Nanobody variants against a plasmid stabilization system protein

The target is a plasmid stabilization system protein from Planctomycetota.

Target sequence: MARVRYSQLASSDLYENSEFIARDKPEAAYRWVEKIESACRTLATNPEMGQRRISKNHGPCRSFSCGSYVIFFRALDDGVEIVRIVRGERDLDNV

Starting nanobody, numbered sequentially along its chain: QVQLQESGGGLVQPGGSLRLSCAASGFPLKVHNMSWVRQAPGEGREWVSGIGVFSGSTDYADSVKGRFTIARDNVKNTLYLLMDSLKSDDTAVYYCAKISSSGSPRDIGAISSWGQGTQVTVSS

Predicted structure:
Amino acid sequence: MARVRYSQLASSDLYENSEFIARDKPEAAYRWVEKIESACRTLATNPEMGQRRISKNHGPCRSFSCGSYVIFFRALDDGVEIVRIVRGERDLDNV
Amino acid sequence: QVQLQESGGGLVQPGGSLRLSCAASGFPLKVHNMSWVRQAPGEGREWVSGIGVFSGSTDYADSVKGRFTIARDNVKNTLYLLMDSLKSDDTAVYYCAKISSSGSPRDIGAISSWGQGTQVTVSS
Repeated sequence: MARVRYSQLASSDLYENSEFIARDKPEAAYRWVEKIESACRTLATNPEMGQRRISKNHGPCRSFSCGSYVIFFRALDDGVEIVRIVRGERDLDNV
Repeated sequence: QVQLQESGGGLVQPGGSLRLSCAASGFPLKVHNMSWVRQAPGEGREWVSGIGVFSGSTDYADSVKGRFTIARDNVKNTLYLLMDSLKSDDTAVYYCAKISSSGSPRDIGAISSWGQGTQVTVSS
């Protein structure tokens, strides 16, 4: 299967968002993590999905919407690297 | 994909110590419940210790409580089991386990991924 690599920033994004959700609804936090990770596995096998972006902080990448969140990623030879996972209301060019 | 690689096992005398490591790849360790499970020769798998993602709580089987410590290094994406005061009864293959999102750390039936295991042998 194609590989998914989480950058340190993406791993922190995933934890911080899940912890925020879990303060109110721990079960929802678990489901959200599963949803994001499932989307990341799909991107690894379909790295052309989403929209091309040029991030001010991360350079050329792609974005993919997953619920109210956006996954920033770039292709690897054998999968994808997940760069950031942020809420969709943020200015995506400034990620 | 999701891969767990245990290491650090070996032969040790009773009363000795070992530190087991489990390097995780394909997922961020810090967002999943994780456990150590062991299997002695000819026996079923026995839950040893677990760590919860949001509670931060650690838990231990009665047989190892006070002697073993589970720890997590989120920067290295590595789970540890620090084993002190080892006894012959601790001889087993030790596995690192990722628990499914719906399972508690104690629930062996909820394990979604296993490592290949590392052998610990306690012998005088």

All structures and outcomes here are computed predictions, and none is a measurement.

What happens when the binder's CDR2 takes the change F54L? The variant scores far below the starting design. F54 rests against target S18, E19, A22, A29 and Y30, whereas with leucine the binder cannot be placed reliably. Leucine is also hydrophobic, but it may lack the broad, flat surface needed to span these helical residues. The start remains the working design.

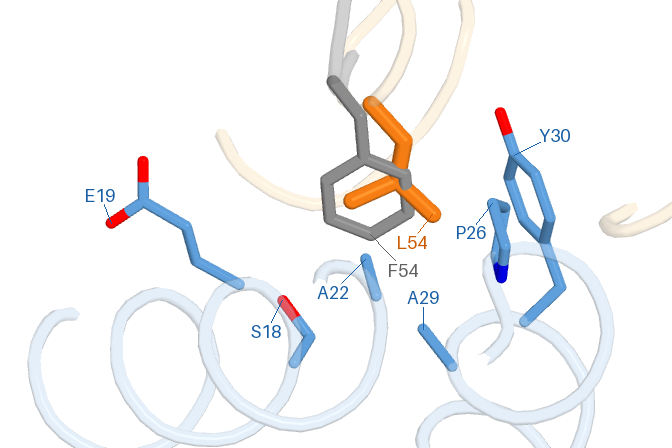
F54L is shown with the old side chain in gray, the new one in orange, and target S18, E19, A22, P26, A29 and Y30 in blue. Dashes in these pictures mark polar contacts in a single prediction; some don't hold up in repeat predictions, and the text doesn't count them.

How do P28V and K30W fare together in CDR1? The pair is predicted to impair binding severely and is dropped. Binder P28 lies against target Y6, S11 and L14, while binder K30 touches target S11 and Y15 and hydrogen-bonds to S12. The variant has no dependable pose. Bulky tryptophan might crowd the site, but this round cannot separate the two changes.

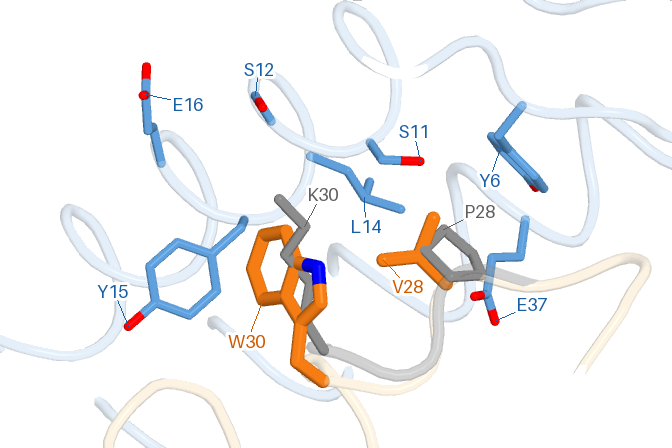
P28V and K30W are overlaid on the earlier pose, near target Y6, S11, S12, L14 and Y15.

Can threonine serve in CDR2, through F54T? It underperforms badly in silico, so F54 stays. No clear binding arrangement emerges. A short, polar side chain probably cannot cover the surface that the ring occupies between target S18 and Y30.

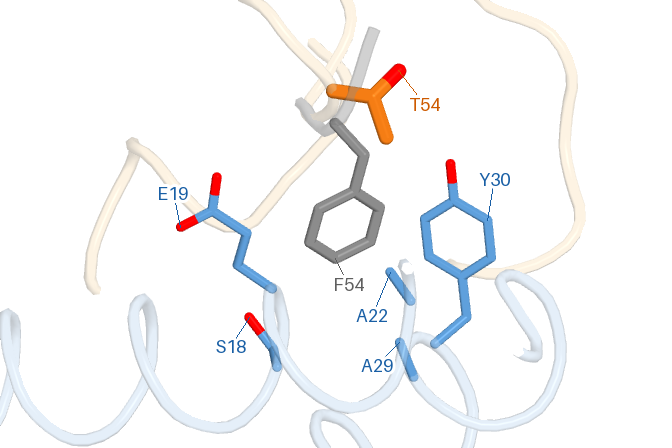
F54T is overlaid on the earlier pose, with target S18, E19, A22, A29 and Y30.

What if H32N in CDR1 accompanies F54T? This combination also scores far below the working design, and neither change is kept. Binder H32 had a hydrogen bond to target E37, but the variant's placement is too uncertain to show what replaces it. Since F54T alone was already very costly, the round says little about H32N.

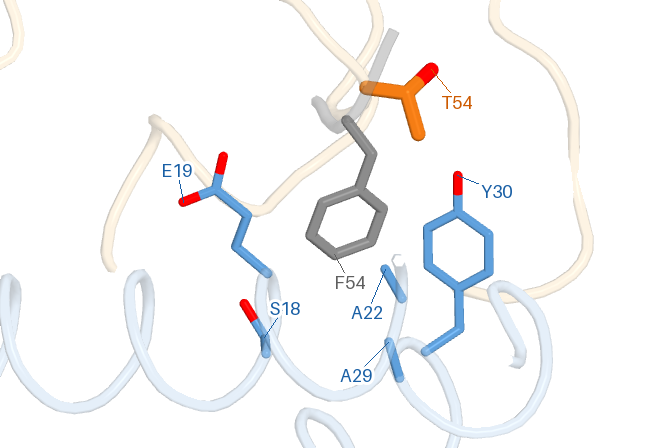
F54T from the paired variant is laid onto the earlier pose, beside target S18, E19, A22, A29 and Y30.

What does shortening a CDR1 side chain with K30S do? It is predicted to improve binding. Serine gives up lysine's contact with target S11 and its hydrogen bond to S12, but stays against Y15. Nearby, binder N33 gains contact with target Y30. A small residue may let the loop settle better and avoid the cost of immobilizing a long, flexible chain. K30S enters the working design.

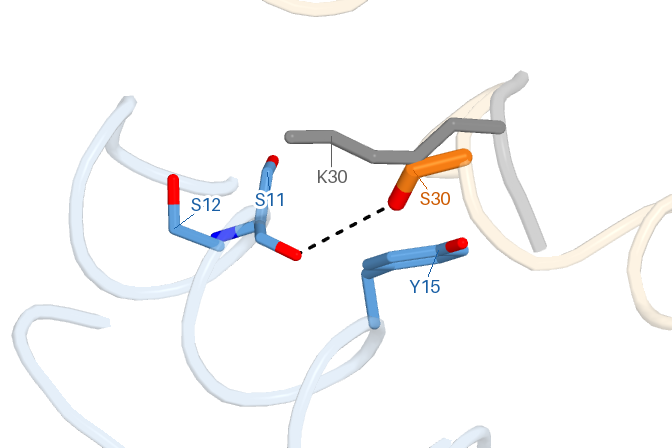
K30S is shown beside target S11, S12 and Y15.

How does this design respond to F54I in CDR2 plus S101D in CDR3? The pair is expected to hurt greatly and is set aside. Binder S101 only grazed target Y30 and E34, while F54 filled its usual site, and the variant yields no trustworthy pose. Aspartate might be repelled by target E34, but its effect cannot be separated from the loss of the ring.

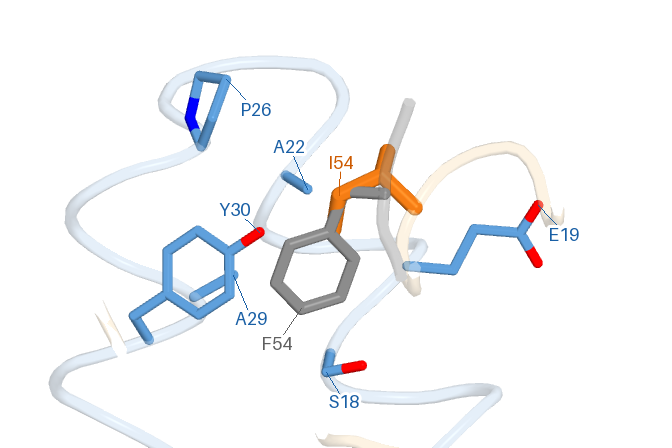
F54I is shown among target S18, E19, A22, P26, A29 and Y30.

What does H32N do by itself? It scores far below the working design, so histidine is retained. Binder H32 both leans on target E37 and hydrogen-bonds to it, and with asparagine the binder's position becomes uncertain. Asparagine can also donate a hydrogen bond, which suggests that histidine's reach or ring shape matters here.

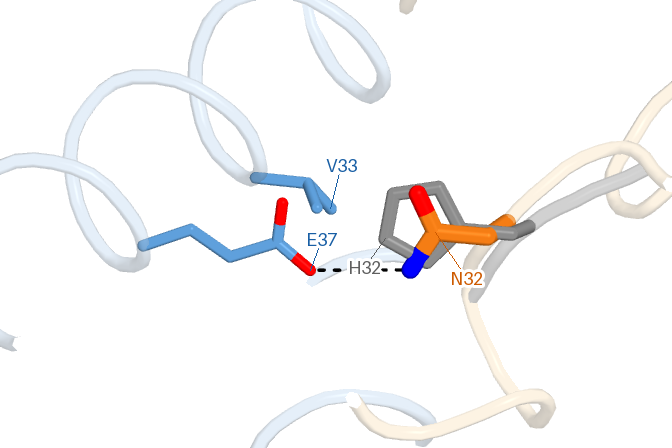
H32N is shown with target V33 and E37.

And F54I by itself? It underperforms by a wide margin in silico and is discarded. The ring's packing against target S18, E19, A22, A29 and Y30 gives way to an unresolved complex. Isoleucine branches close to the backbone and probably fits this surface poorly. The change is thus enough for a large loss even without S101D.

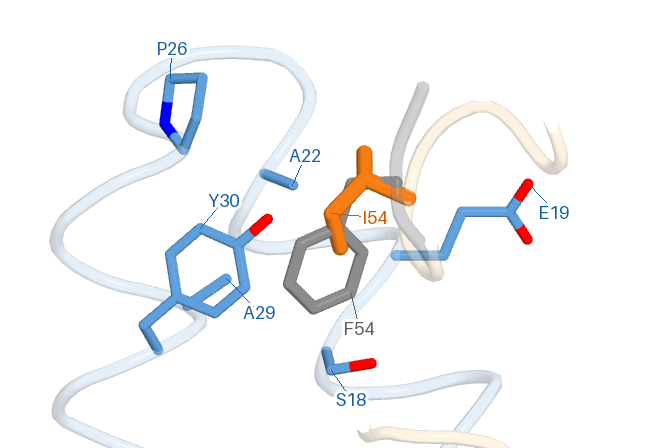
F54I alone is shown against target S18, E19, A22, P26, A29 and Y30.

What comes of slightly enlarging the neighboring CDR2 residue with V53I? The change is predicted to impair binding and is not kept. In the working design, valine only brushes target Y15. Isoleucine lies against target Y30, but binder N33 loses its contact with that tyrosine. The larger side chain may compete with N33 for limited room.

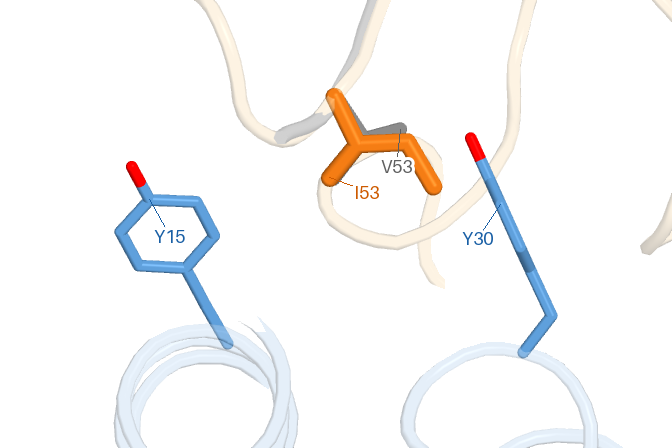
V53I is shown with target Y15 and Y30.

How does P28V fare now that binder position 30 holds serine? It outperforms the working design in silico and is carried forward. Valine meets the same target residues as proline, Y6, S11 and L14, while binder H32 loses its packing against target E37 and binder N33 its packing against target Y30. These contacts do not explain the gain, though releasing proline's backbone constraint might. The result points to K30W as the likelier problem in the earlier pair, without proving it.

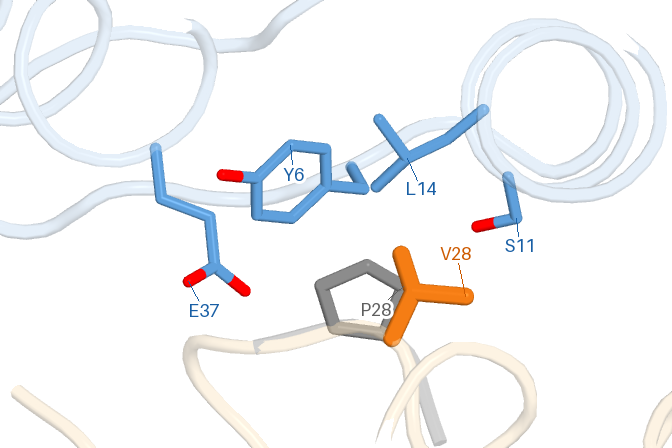
P28V is shown near target Y6, S11, L14 and E37.

With both CDR1 changes in place, what does F54L do? It scores below the working design, a milder loss than before, and F54 again stays. Leucine touches target Y15, S18 and E19, with a backbone hydrogen bond to Y15, but lacks the ring's contacts with A22, A29 and Y30. It appears to cover only one side of the site.

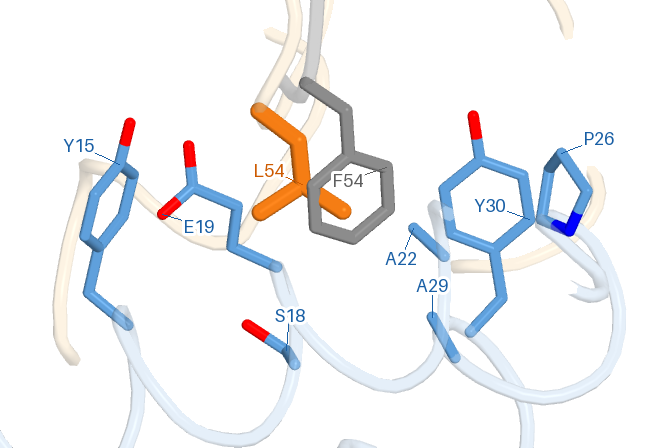
F54L is shown with target Y15, S18, E19, A22, P26, A29 and Y30.

Does removing a CDR3 side chain with S102G matter? The variant scores about level with the working design, which keeps its serine. Binder S102 has no lasting target contact at this stage, and glycine merely skims target Y30, so little seems to be lost or gained.

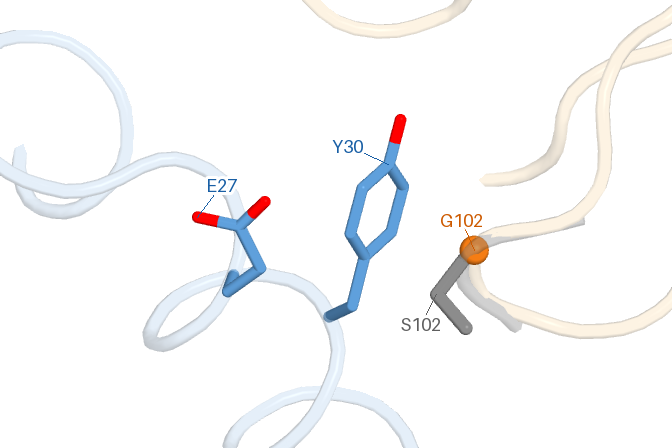
S102G is shown near target E27 and Y30.

What follows from combining V53A in CDR2 with P105I in CDR3? Together they are expected to help, and both join the working design. Alanine maintains the contact with target Y30 that valine makes in this background. Binder N33 regains its contact with that tyrosine, and F54 now reaches target V33. Neither proline nor isoleucine at binder position 105 touches the target consistently. Alanine may let its neighbors approach more closely, but P105I could act through loop shape, so neither can take the credit alone.

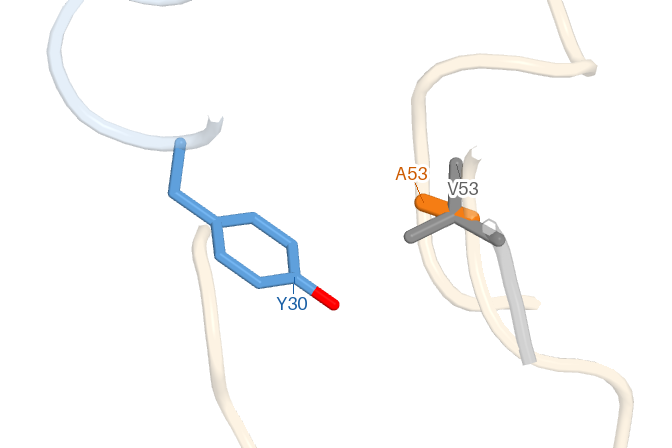
V53A is shown beside target Y30.

Can a flexible side chain stand in for the ring, as in F54M? The variant underperforms in silico and is dropped. Methionine preserves the backbone hydrogen bond to target Y15 and the contacts with S18, E19, A29 and Y30, but misses A22 and V33. Target Y30 also loses its packing with binder N33 and A53 and its hydrogen bond with N33. The rigid ring may therefore position its neighbors as well as fill its own site.

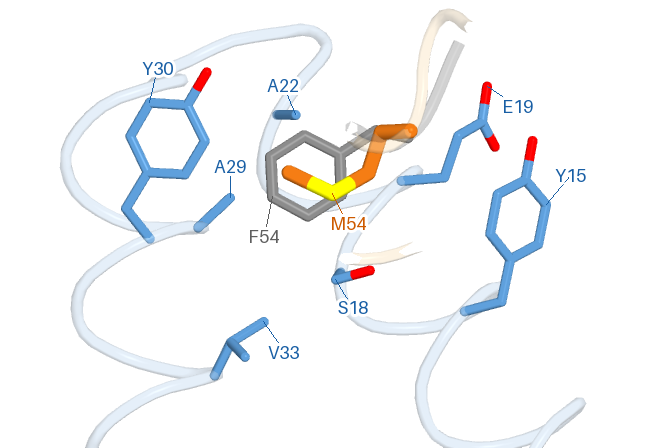
F54M is shown among target Y15, S18, E19, A22, A29, Y30 and V33.

What about lengthening a CDR3 side chain with S101M? It scores below the working design, so serine remains. Where serine hardly met target Y30 and E34, methionine rests against Y30 and V33, but binder A53 loses contact with target Y30. The added bulk may disturb the fit around this tyrosine by more than its own packing repays.

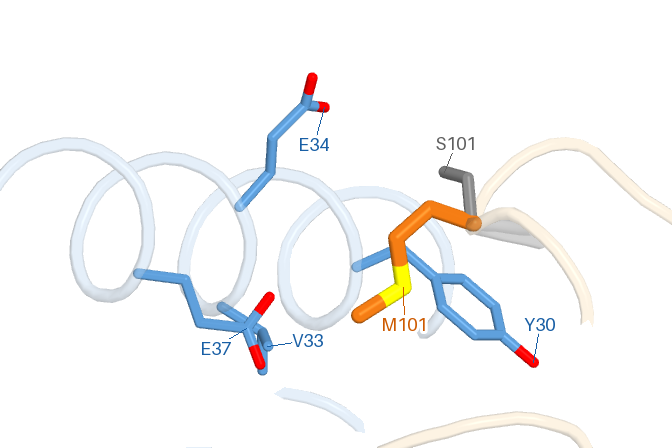
S101M is shown with target Y30, V33, E34 and E37.

How do S30K and V31A act together in CDR1? They are predicted to impair binding sharply, and neither is adopted. Binder S30 lay against target Y15, and V31 against target L14, Y15 and V33, while the variant cannot be positioned with confidence. Lysine was less favored than serine earlier, and alanine may underfill a hydrophobic patch, but their shares of the loss are unknown.

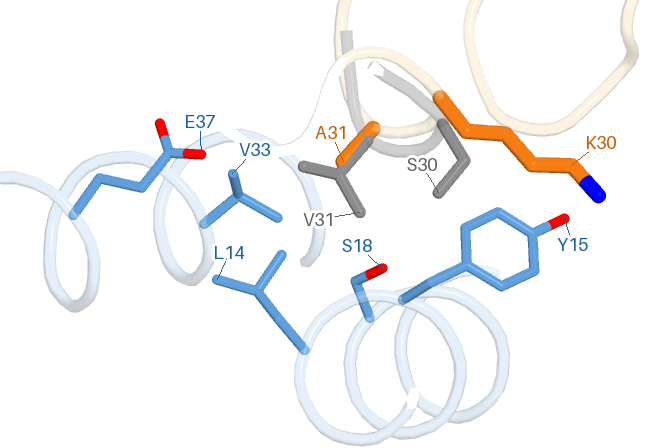
V31A and S30K are shown near target L14, Y15, S18, V33 and E37.

The best design overall carries P28V, K30S, V53A and P105I. It scores far above the start, and its interface is predicted with confidence.

Final sequence: QVQLQESGGGLVQPGGSLRLSCAASGFVLSVHNMSWVRQAPGEGREWVSGIGAFSGSTDYADSVKGRFTIARDNVKNTLYLLMDSLKSDDTAVYYCAKISSSGSIRDIGAISSWGQGTQVTVSS

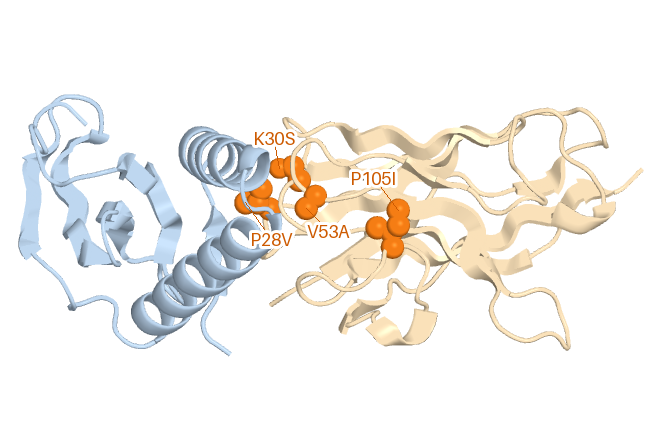
The whole final complex is shown with the target in pale blue, the binder in pale orange, and side chains that differ from the start as orange spheres.

The predictions favor a binder that engages this target mainly through CDR1 and CDR2. The clearest preferences are phenylalanine at binder position 54, spread across target S18, E19, A22, A29, Y30 and V33, and histidine at 32, hydrogen-bonded to target E37. Valine suits binder position 28 against target Y6, S11 and L14, and a small serine suits position 30 beside target Y15. Binder V31 covers target L14, Y15 and V33, though it was never changed alone.

Around target Y30, the favored design uses compact side chains at binder N33, A53 and S102, with A53 supported only in combination with I105. Binder S55 hydrogen-bonds to target Y15 and E19, and framework V75 has a backbone hydrogen bond to target Q8, but neither position was varied. The predictions argue against leucine, isoleucine, threonine or methionine at binder position 54, asparagine at 32, and extra bulk at 53 or 101, even when that bulk adds contacts of its own.